# Mutating a minibinder against a Stress responsive A/B Barrel Domain

The target was a Stress responsive A/B Barrel Domain from Verrucomicrobiota.

Target sequence: MMLHSVYFWLDPALTEAQHLEFEAGLRALCSIDVVANGRIGIPATTPSRPVTDHSFHHALFLEFQSVDHHNAYQVHPDHDVFVKTFAPWFRTVRVYDTEFAPTV

Starting minibinder: SGNYSKSEQKMLAKKRKEFEEMAKDYVRRERARAGRAAKTEEEANRFDGAELREIAELVEAFLNI

Co-folded model of the target and the binder:
Amino acid sequence: MMLHSVYFWLDPALTEAQHLEFEAGLRALCSIDVVANGRIGIPATTPSRPVTDHSFHHALFLEFQSVDHHNAYQVHPDHDVFVKTFAPWFRTVRVYDTEFAPTV
Amino acid sequence: SGNYSKSEQKMLAKKRKEFEEMAKDYVRRERARAGRAAKTEEEANRFDGAELREIAELVEAFLNI
Repeated sequence: MMLHSVYFWLDPALTEAQHLEFEAGLRALCSIDVVANGRIGIPATTPSRPVTDHSFHHALFLEFQSVDHHNAYQVHPDHDVFVKTFAPWFRTVRVYDTEFAPTV
Repeated sequence: SGNYSKSEQKMLAKKRKEFEEMAKDYVRRERARAGRAAKTEEEANRFDGAELREIAELVEAFLNI
């Protein structure tokens, strides 16, 4: 079981309506058949500290049963649609792929 | 396994080509926003070292979202 975590920094000129469109796009990614569980979010209102980065606009968290499921997601046509639709809005993206520790 | 299948590798090669063109368009829009829009198609297709690096970084981001 692994977690695919993506943090997005978008064009600062985007409107609230465009941010809602982006969120709908992220939900479509969560619905791709090889995704075991998906969540989207925004920065939490925790205190600002040097090690706490609240500057991202959106976050995506996709759980996959295996790396093979992740690899199938990366070539899925709905993934392609998301990227082609929203790529003009990206400024910075950070990706963390994490393998969960074994469950006891 | 951690490796892409042969079928997936073929799909990724096609996606990489398409995303490269998108990343070039992104850089062209940045030029225009900064007042450096190209006047010819030849100028629009020429990228300096920093721009080529940005294109490569965008393609990797696009492929790995």

All structures and binding outcomes here were computed from models of the complex, and none was measured.

## 1. F19Y

The F19Y variant was predicted to be a stronger binder than the starting design, and it became the current lead. F19, in the binder's first helix, lay against target V83 and K84. Tyrosine kept that packing and added a hydrogen bond to target D80. Nearby, binder K15 exchanged its hydrogen bonds to target H79 and the Q74 backbone for contact with V75 and a salt bridge to D80. The gain probably came from placing a hydroxyl beside a carboxylate without giving up the ring.

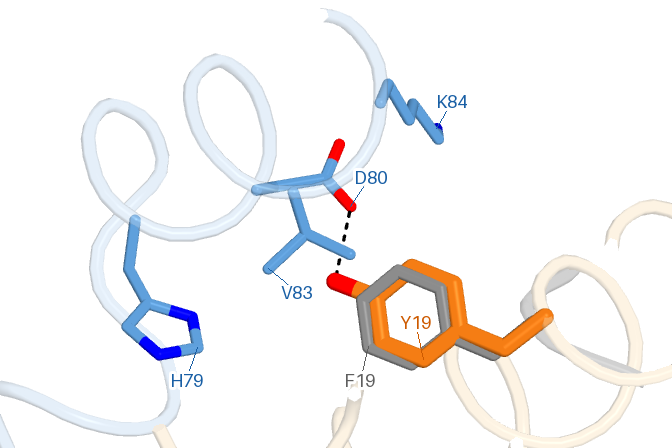
F19Y with target H79, D80, V83 and K84, showing the old side chain in gray, the new one in orange and target residues in blue. These views use one predicted model apiece and draw its polar contacts as dashes; the description keeps to bonds found in a majority of the models.

## 2. Y26E

Y26E left the binder about as potent in predicted binding as the current lead, which stayed in place. Y26, in the first helix, rested against target R91 and hydrogen-bonded to it, whereas glutamate only grazed target P88. The lost interactions apparently contributed little, or attraction between glutamate and the nearby arginine offset them.

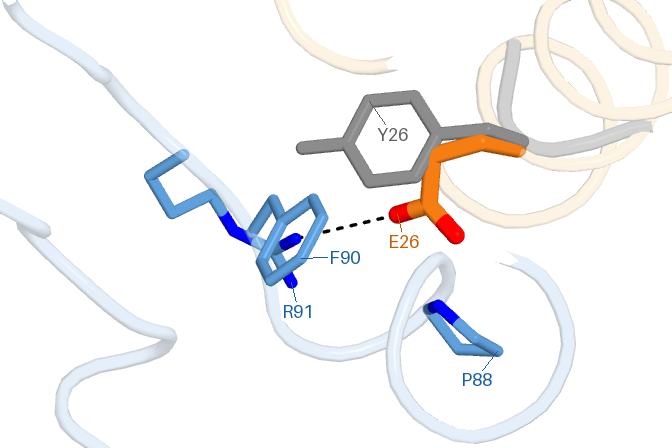
Y26E with target P88, F90 and R91.

## 3. S7E

The target was predicted to associate with the S7E variant about as readily as with the current lead, and the mutation was not kept. Neither serine nor glutamate made a lasting target contact from this spot in the first helix, which likely explained why the added charge mattered so little.

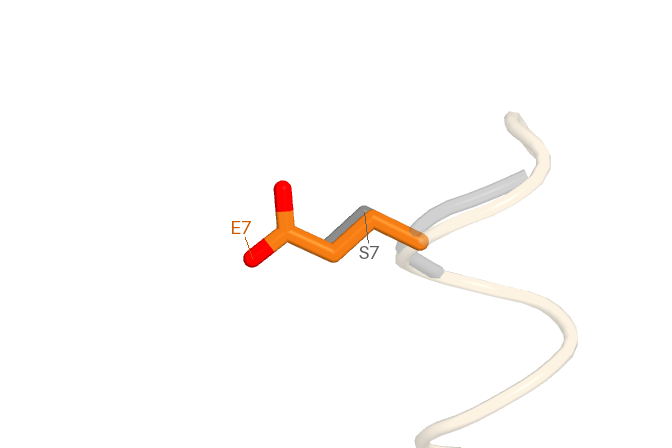
S7E, with no target residue close enough to be drawn.

## 4. G2Y/Y4Q

Given G2Y/Y4Q, the binder was expected to bind worse than the current lead, so the pair was dropped. In the binder's N-terminal loop, G2 had brushed target V67 and Y4 had lain against target N71 and Q74. Neither replacement held a steady contact. Binder N3 also lost its backbone hydrogen bond to target N71, and binder Y26 its packing against target R91. Removal of the Y4 ring was a plausible cause, although the two mutations were not separated.

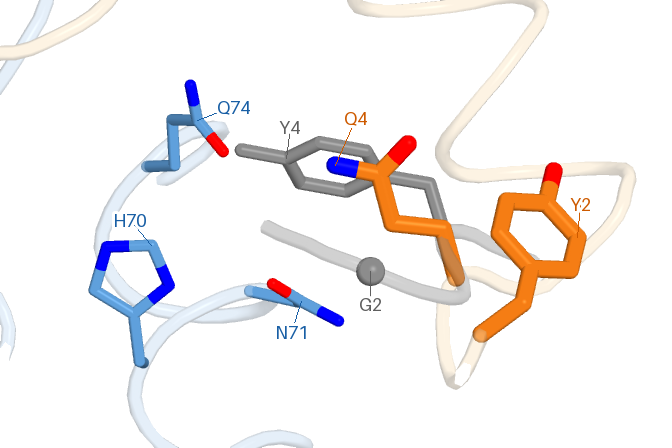
G2Y/Y4Q with target H70, N71 and Q74.

## 5. E8W/N64D

E8W/N64D was predicted to reduce affinity compared with the current lead and was set aside. E8, in the first helix, had touched target N71 and V75, but tryptophan reached only N71. In the binder's third helix, the backbone hydrogen bond at position 64 moved from target Q74 to H4.

Binder L12 and K15 gained contacts around target Q74, while binder N3 lost its bond to target N71, and binder Y19 and Y26 their packing against target K84 and R91. The bulky ring may have fitted the target helix poorly, but the new aspartate could also have been responsible.

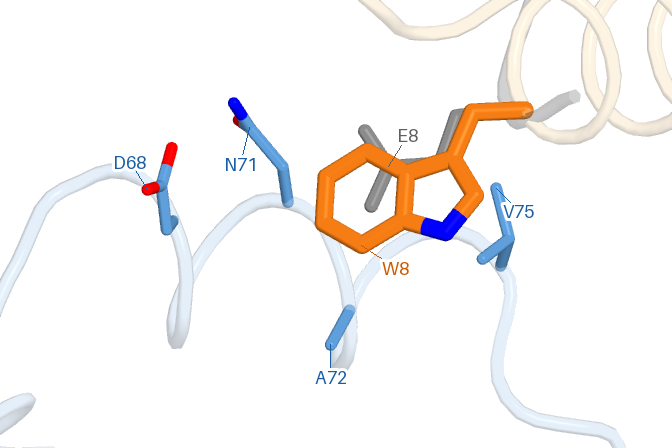
E8W with target D68, N71, A72 and V75.

## 6. Y4E/E8S

Y4E/E8S rendered the modelled binder far less potent at binding than the current lead, and it was rejected. Both positions lost all steady contact with the target helix bearing N71, Q74 and V75. Binder N3 and K15 also lost contacts along that helix, and binder Y26 no longer leaned on target R91. Removing a ring and shortening a nearby side chain probably stripped away too much of the surface that met the helix, though the share of each was unknown.

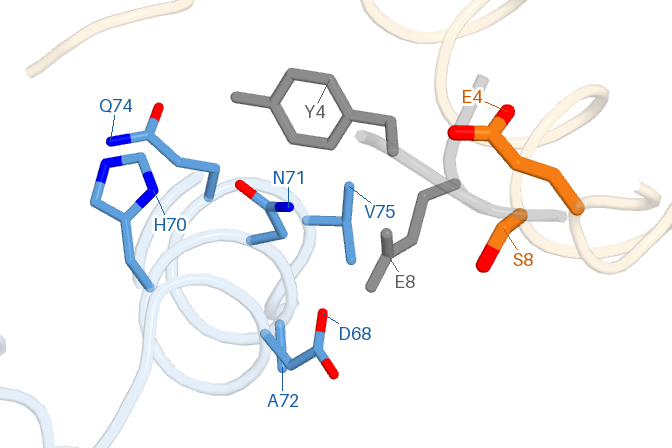
Y4E/E8S with target residues including N71, Q74 and V75.

## 7. A61S/I65R

The A61S/I65R variant was predicted to associate far less readily than the current lead and was discarded. A61, in the third helix, had touched target V93. The binder's C-terminal I65 had nestled among target V6, F8, F82, V83, F90 and V93, with backbone hydrogen bonds to target H4 and Y73. The variant could not be placed reliably on the target, so its contacts were unknown. A long, charged arginine would be expected to suit such a hydrophobic pocket badly, but a contribution from serine could not be excluded.

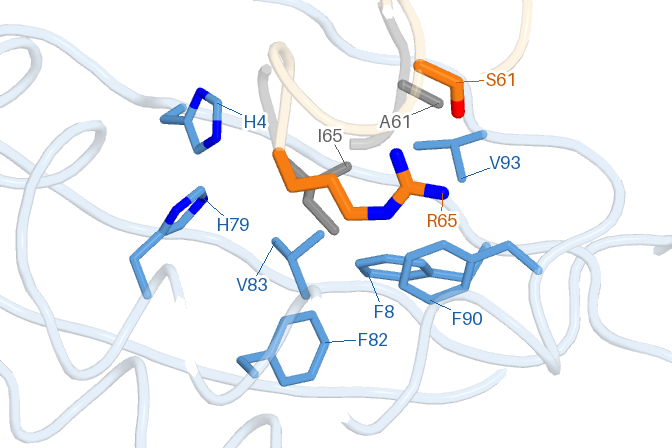
A61S/I65R with target residues including F8, F82, F90 and V93.

## 8. E8N

With E8N, the binder was expected to bind far worse, and the current lead was retained. Asparagine kept the contact with target V75 but lost N71. Binder K15 traded its salt bridge to target D80 for a hydrogen bond to the Q74 backbone. These small shifts did not account well for so large a drop. Asparagine is shorter than glutamate and less favorable in a helix, and either property may have mattered.

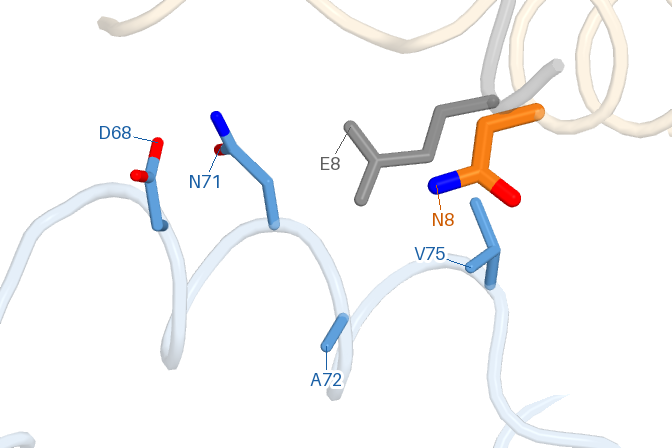
E8N with target D68, N71, A72 and V75.

## 9. G2M

G2M was predicted to preserve the affinity of the current lead and was not carried forward. Glycine had only skimmed target V67, and methionine found no stable partner. The backbone hydrogen bond from binder N3 to target N71 disappeared without evident cost, suggesting that the tip of this loop added little.

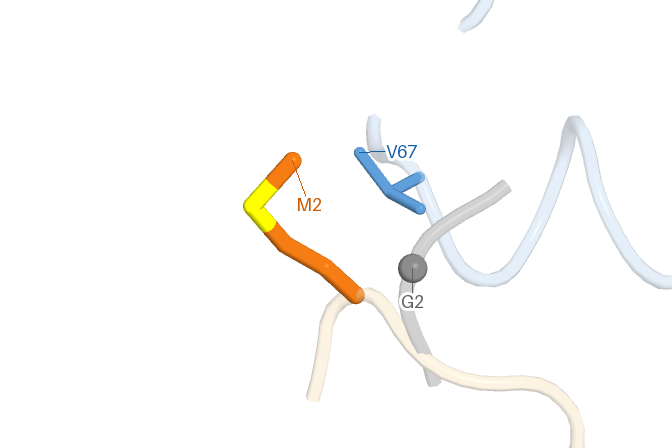
G2M with target V67.

## 10. I65Q

In the prediction, I65Q made the binder far less potent at binding than the current lead, so isoleucine stayed. Glutamine kept the backbone hydrogen bonds to target H4 and Y73 and added one to H79. Its side chain still met target F8 and F90, but no longer V6, F82, V83 or V93. Binder K15 swapped its salt bridge to target D80 for hydrogen bonds to H79 and the Q74 backbone. The extra hydrogen bonding apparently could not repay the cost of putting a polar amide in a nonpolar pocket.

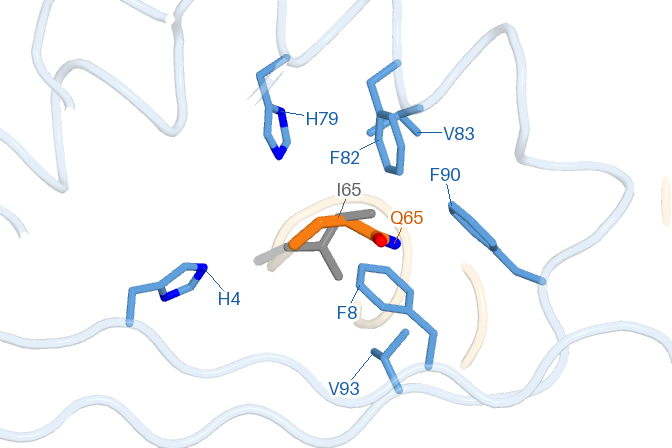
I65Q with target residues including H4, F8, H79, F82 and F90.

## 11. E30D

The modelled E30D variant associated with the target about as readily as the current lead and was not adopted. E30, in the first helix, made only glancing contact with target R91, and the shorter aspartate made no steady contact. Binder Y26 also stopped packing against R91. As with Y26E, this edge of the interface seemed tolerant.

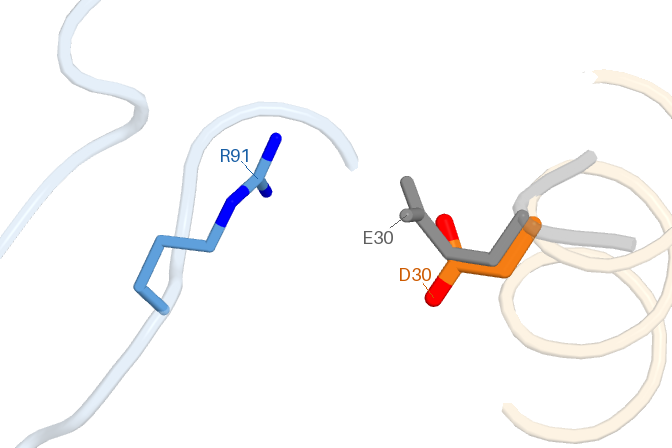
E30D with target R91.

## 12. Y4F/L12G

Carrying Y4F/L12G, the binder was expected to bind far worse than the current lead, and neither mutation was kept. Phenylalanine retained target N71 but lost Q74. L12, in the first helix, had pressed against target V75, which glycine scarcely reached. Binder N3 lost its bond to target N71, binder K15 shifted from target V75 and the D80 salt bridge toward Q74 and H79, and binder N64 gained a backbone hydrogen bond to target H4. Glycine removes hydrophobic surface and tends to destabilize helices, making it a likely contributor, but its effect was not isolated.

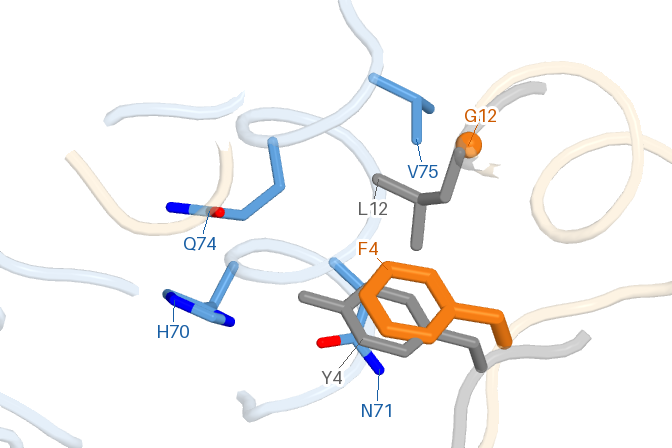
Y4F/L12G with target H70, N71, Q74 and V75.

## 13. E8Q

E8Q was predicted to leave affinity about level with the current lead, which it did not replace. Glutamine held target V75 but not N71, and binder N3 lost its backbone bond to N71. Asparagine had likewise given up the negative charge and the N71 packing, yet fared far worse. Side-chain length or helix preference therefore seemed more important at position 8 than either of those features.

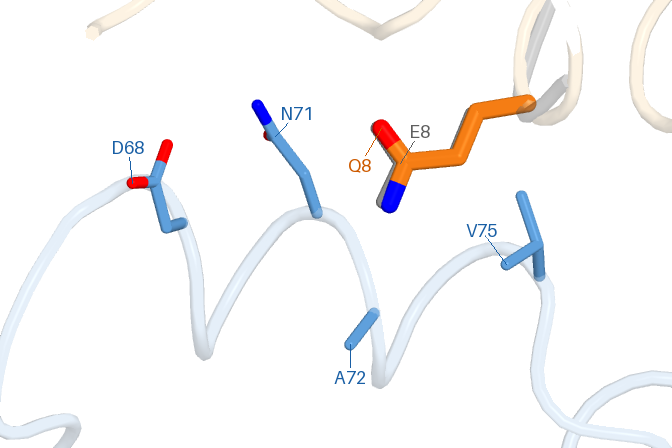
E8Q with target D68, N71, A72 and V75.

## 14. R29W

The R29W variant was computed to be a weaker binder than the current lead and was dropped. R29, in the first helix, had only brushed target P88, and tryptophan made no lasting contact. Farther away, binder K15 exchanged its salt bridge to target D80 for a bond to the Q74 backbone. The contacts offered no clear explanation for the decline.

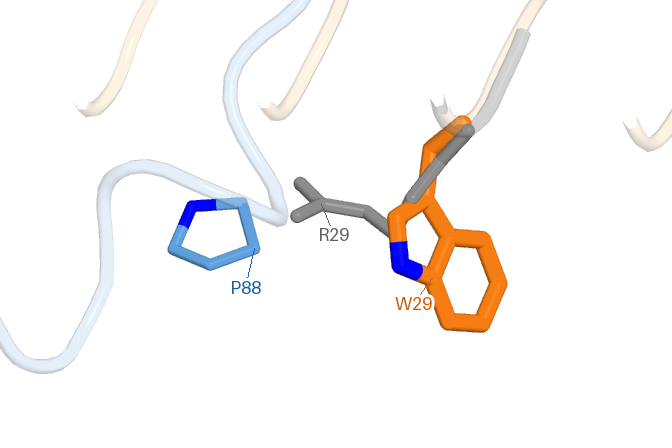
R29W with target P88.

## 15. R29K

R29K left predicted binding potency about equal to that of the current lead, so arginine remained. Lysine lost the faint contact with target P88, just as tryptophan had, so that loss was unlikely to explain R29W. A flexible, positively charged side chain may simply have suited this position better than a large aromatic one.

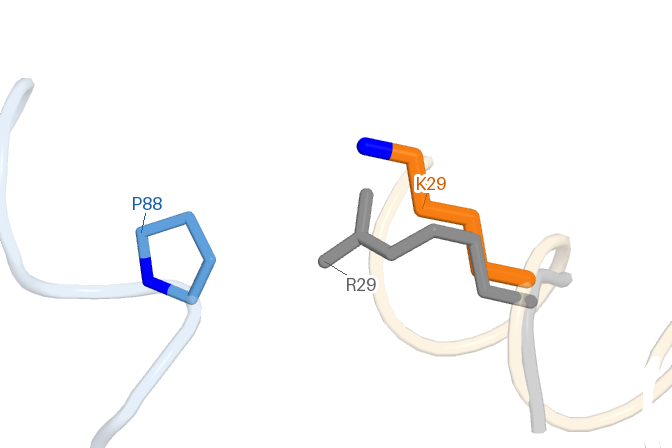
R29K with target P88.

## 16. A61T/F62W

The A61T/F62W variant was predicted to associate more readily than the current lead and took its place, with F19Y retained. Both third-helix positions kept their partners: T61 lay against target V93, and W62 against target V83, A87 and F90. The larger side chains may have covered this hydrophobic surface more fully, although neither could be credited alone.

Binder M22 lost contact with target V83. Binder K15 gave up target V75 and the D80 salt bridge for hydrogen bonds to H79 and the Q74 backbone. Because that switch had also appeared in poorer variants, it was an unreliable guide to the outcome.

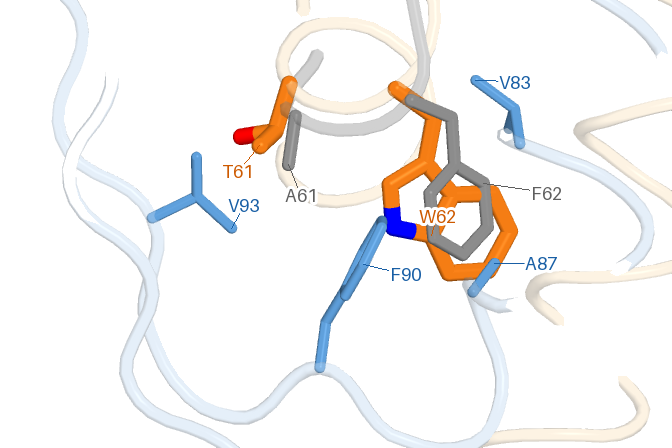
A61T/F62W with target V83, A87, F90 and V93.

## 17. I65V

Given I65V, the binder was expected to bind much like the current lead, and the mutation was not taken up. Valine kept the backbone hydrogen bonds to target H4 and Y73 and the packing against F8 and F82, but fell short of F90 and V93. Set beside I65Q, this suggested that the pocket depended more on nonpolar character than on being completely filled.

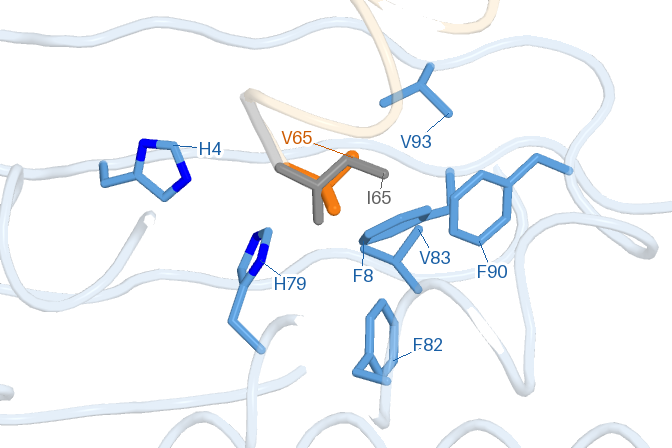
I65V with target residues including H4, F8, F82, F90 and V93.

## 18. M11V

M11V was predicted to enhance affinity compared with the current lead and was kept. Methionine and valine both rested against target V75 from the binder's first helix, so the contacts did not explain the gain. One possibility was that compact valine had less flexibility to lose on binding.

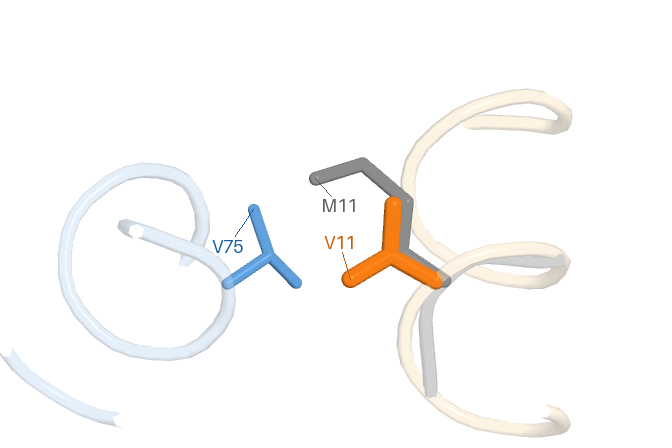
M11V with target V75.

## The best design and what the target favored

The best design overall carried M11V/F19Y/A61T/F62W. It was predicted to bind far better than the starting design, and its interface was modelled with confidence.

Final sequence: SGNYSKSEQKVLAKKRKEYEEMAKDYVRRERARAGRAAKTEEEANRFDGAELREIAELVETWLNI

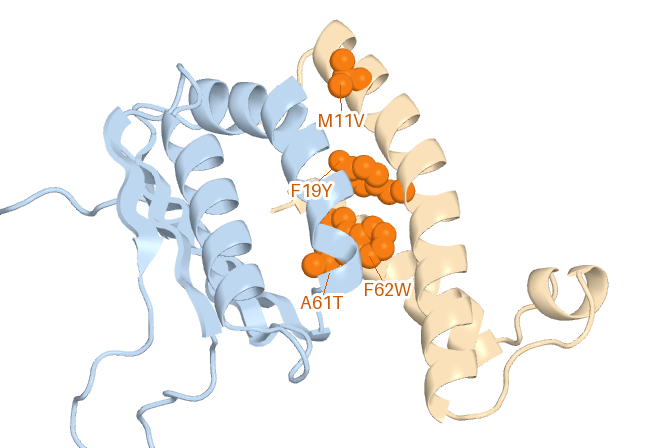
The whole final complex, with the target in pale blue, the binder in pale orange and the side chains that differ from the start as orange spheres.

The predictions favored a nonpolar anchor at the binder's C terminus. Isoleucine or valine at position 65 suited the pocket around target F8 and F82, with the backbone bonded to target H4 and Y73. Beside it, binder T61 and W62 were favored as a pair over target V83, A87, F90 and V93.

Along the binder's first helix, the predictions favored tyrosine at position 19, which combined packing against target V83 and K84 with a hydrogen bond to D80. Around target V75, they favored glutamate or glutamine at binder position 8 and valine over methionine at 11. Binder Y4 and L12 also appeared worth keeping, though they were changed only in paired mutations. Binder K15, E18 and M22 contacted the target from Q74 to K84, but their importance was untested.

Binder positions 2, 7, 26 and 30 tolerated the single mutations tried, with no predicted gain. The predictions argued against a polar or charged side chain at position 65, a short polar one at 8, tryptophan at 29, and combinations that removed packing along the target helix from N71 to V75.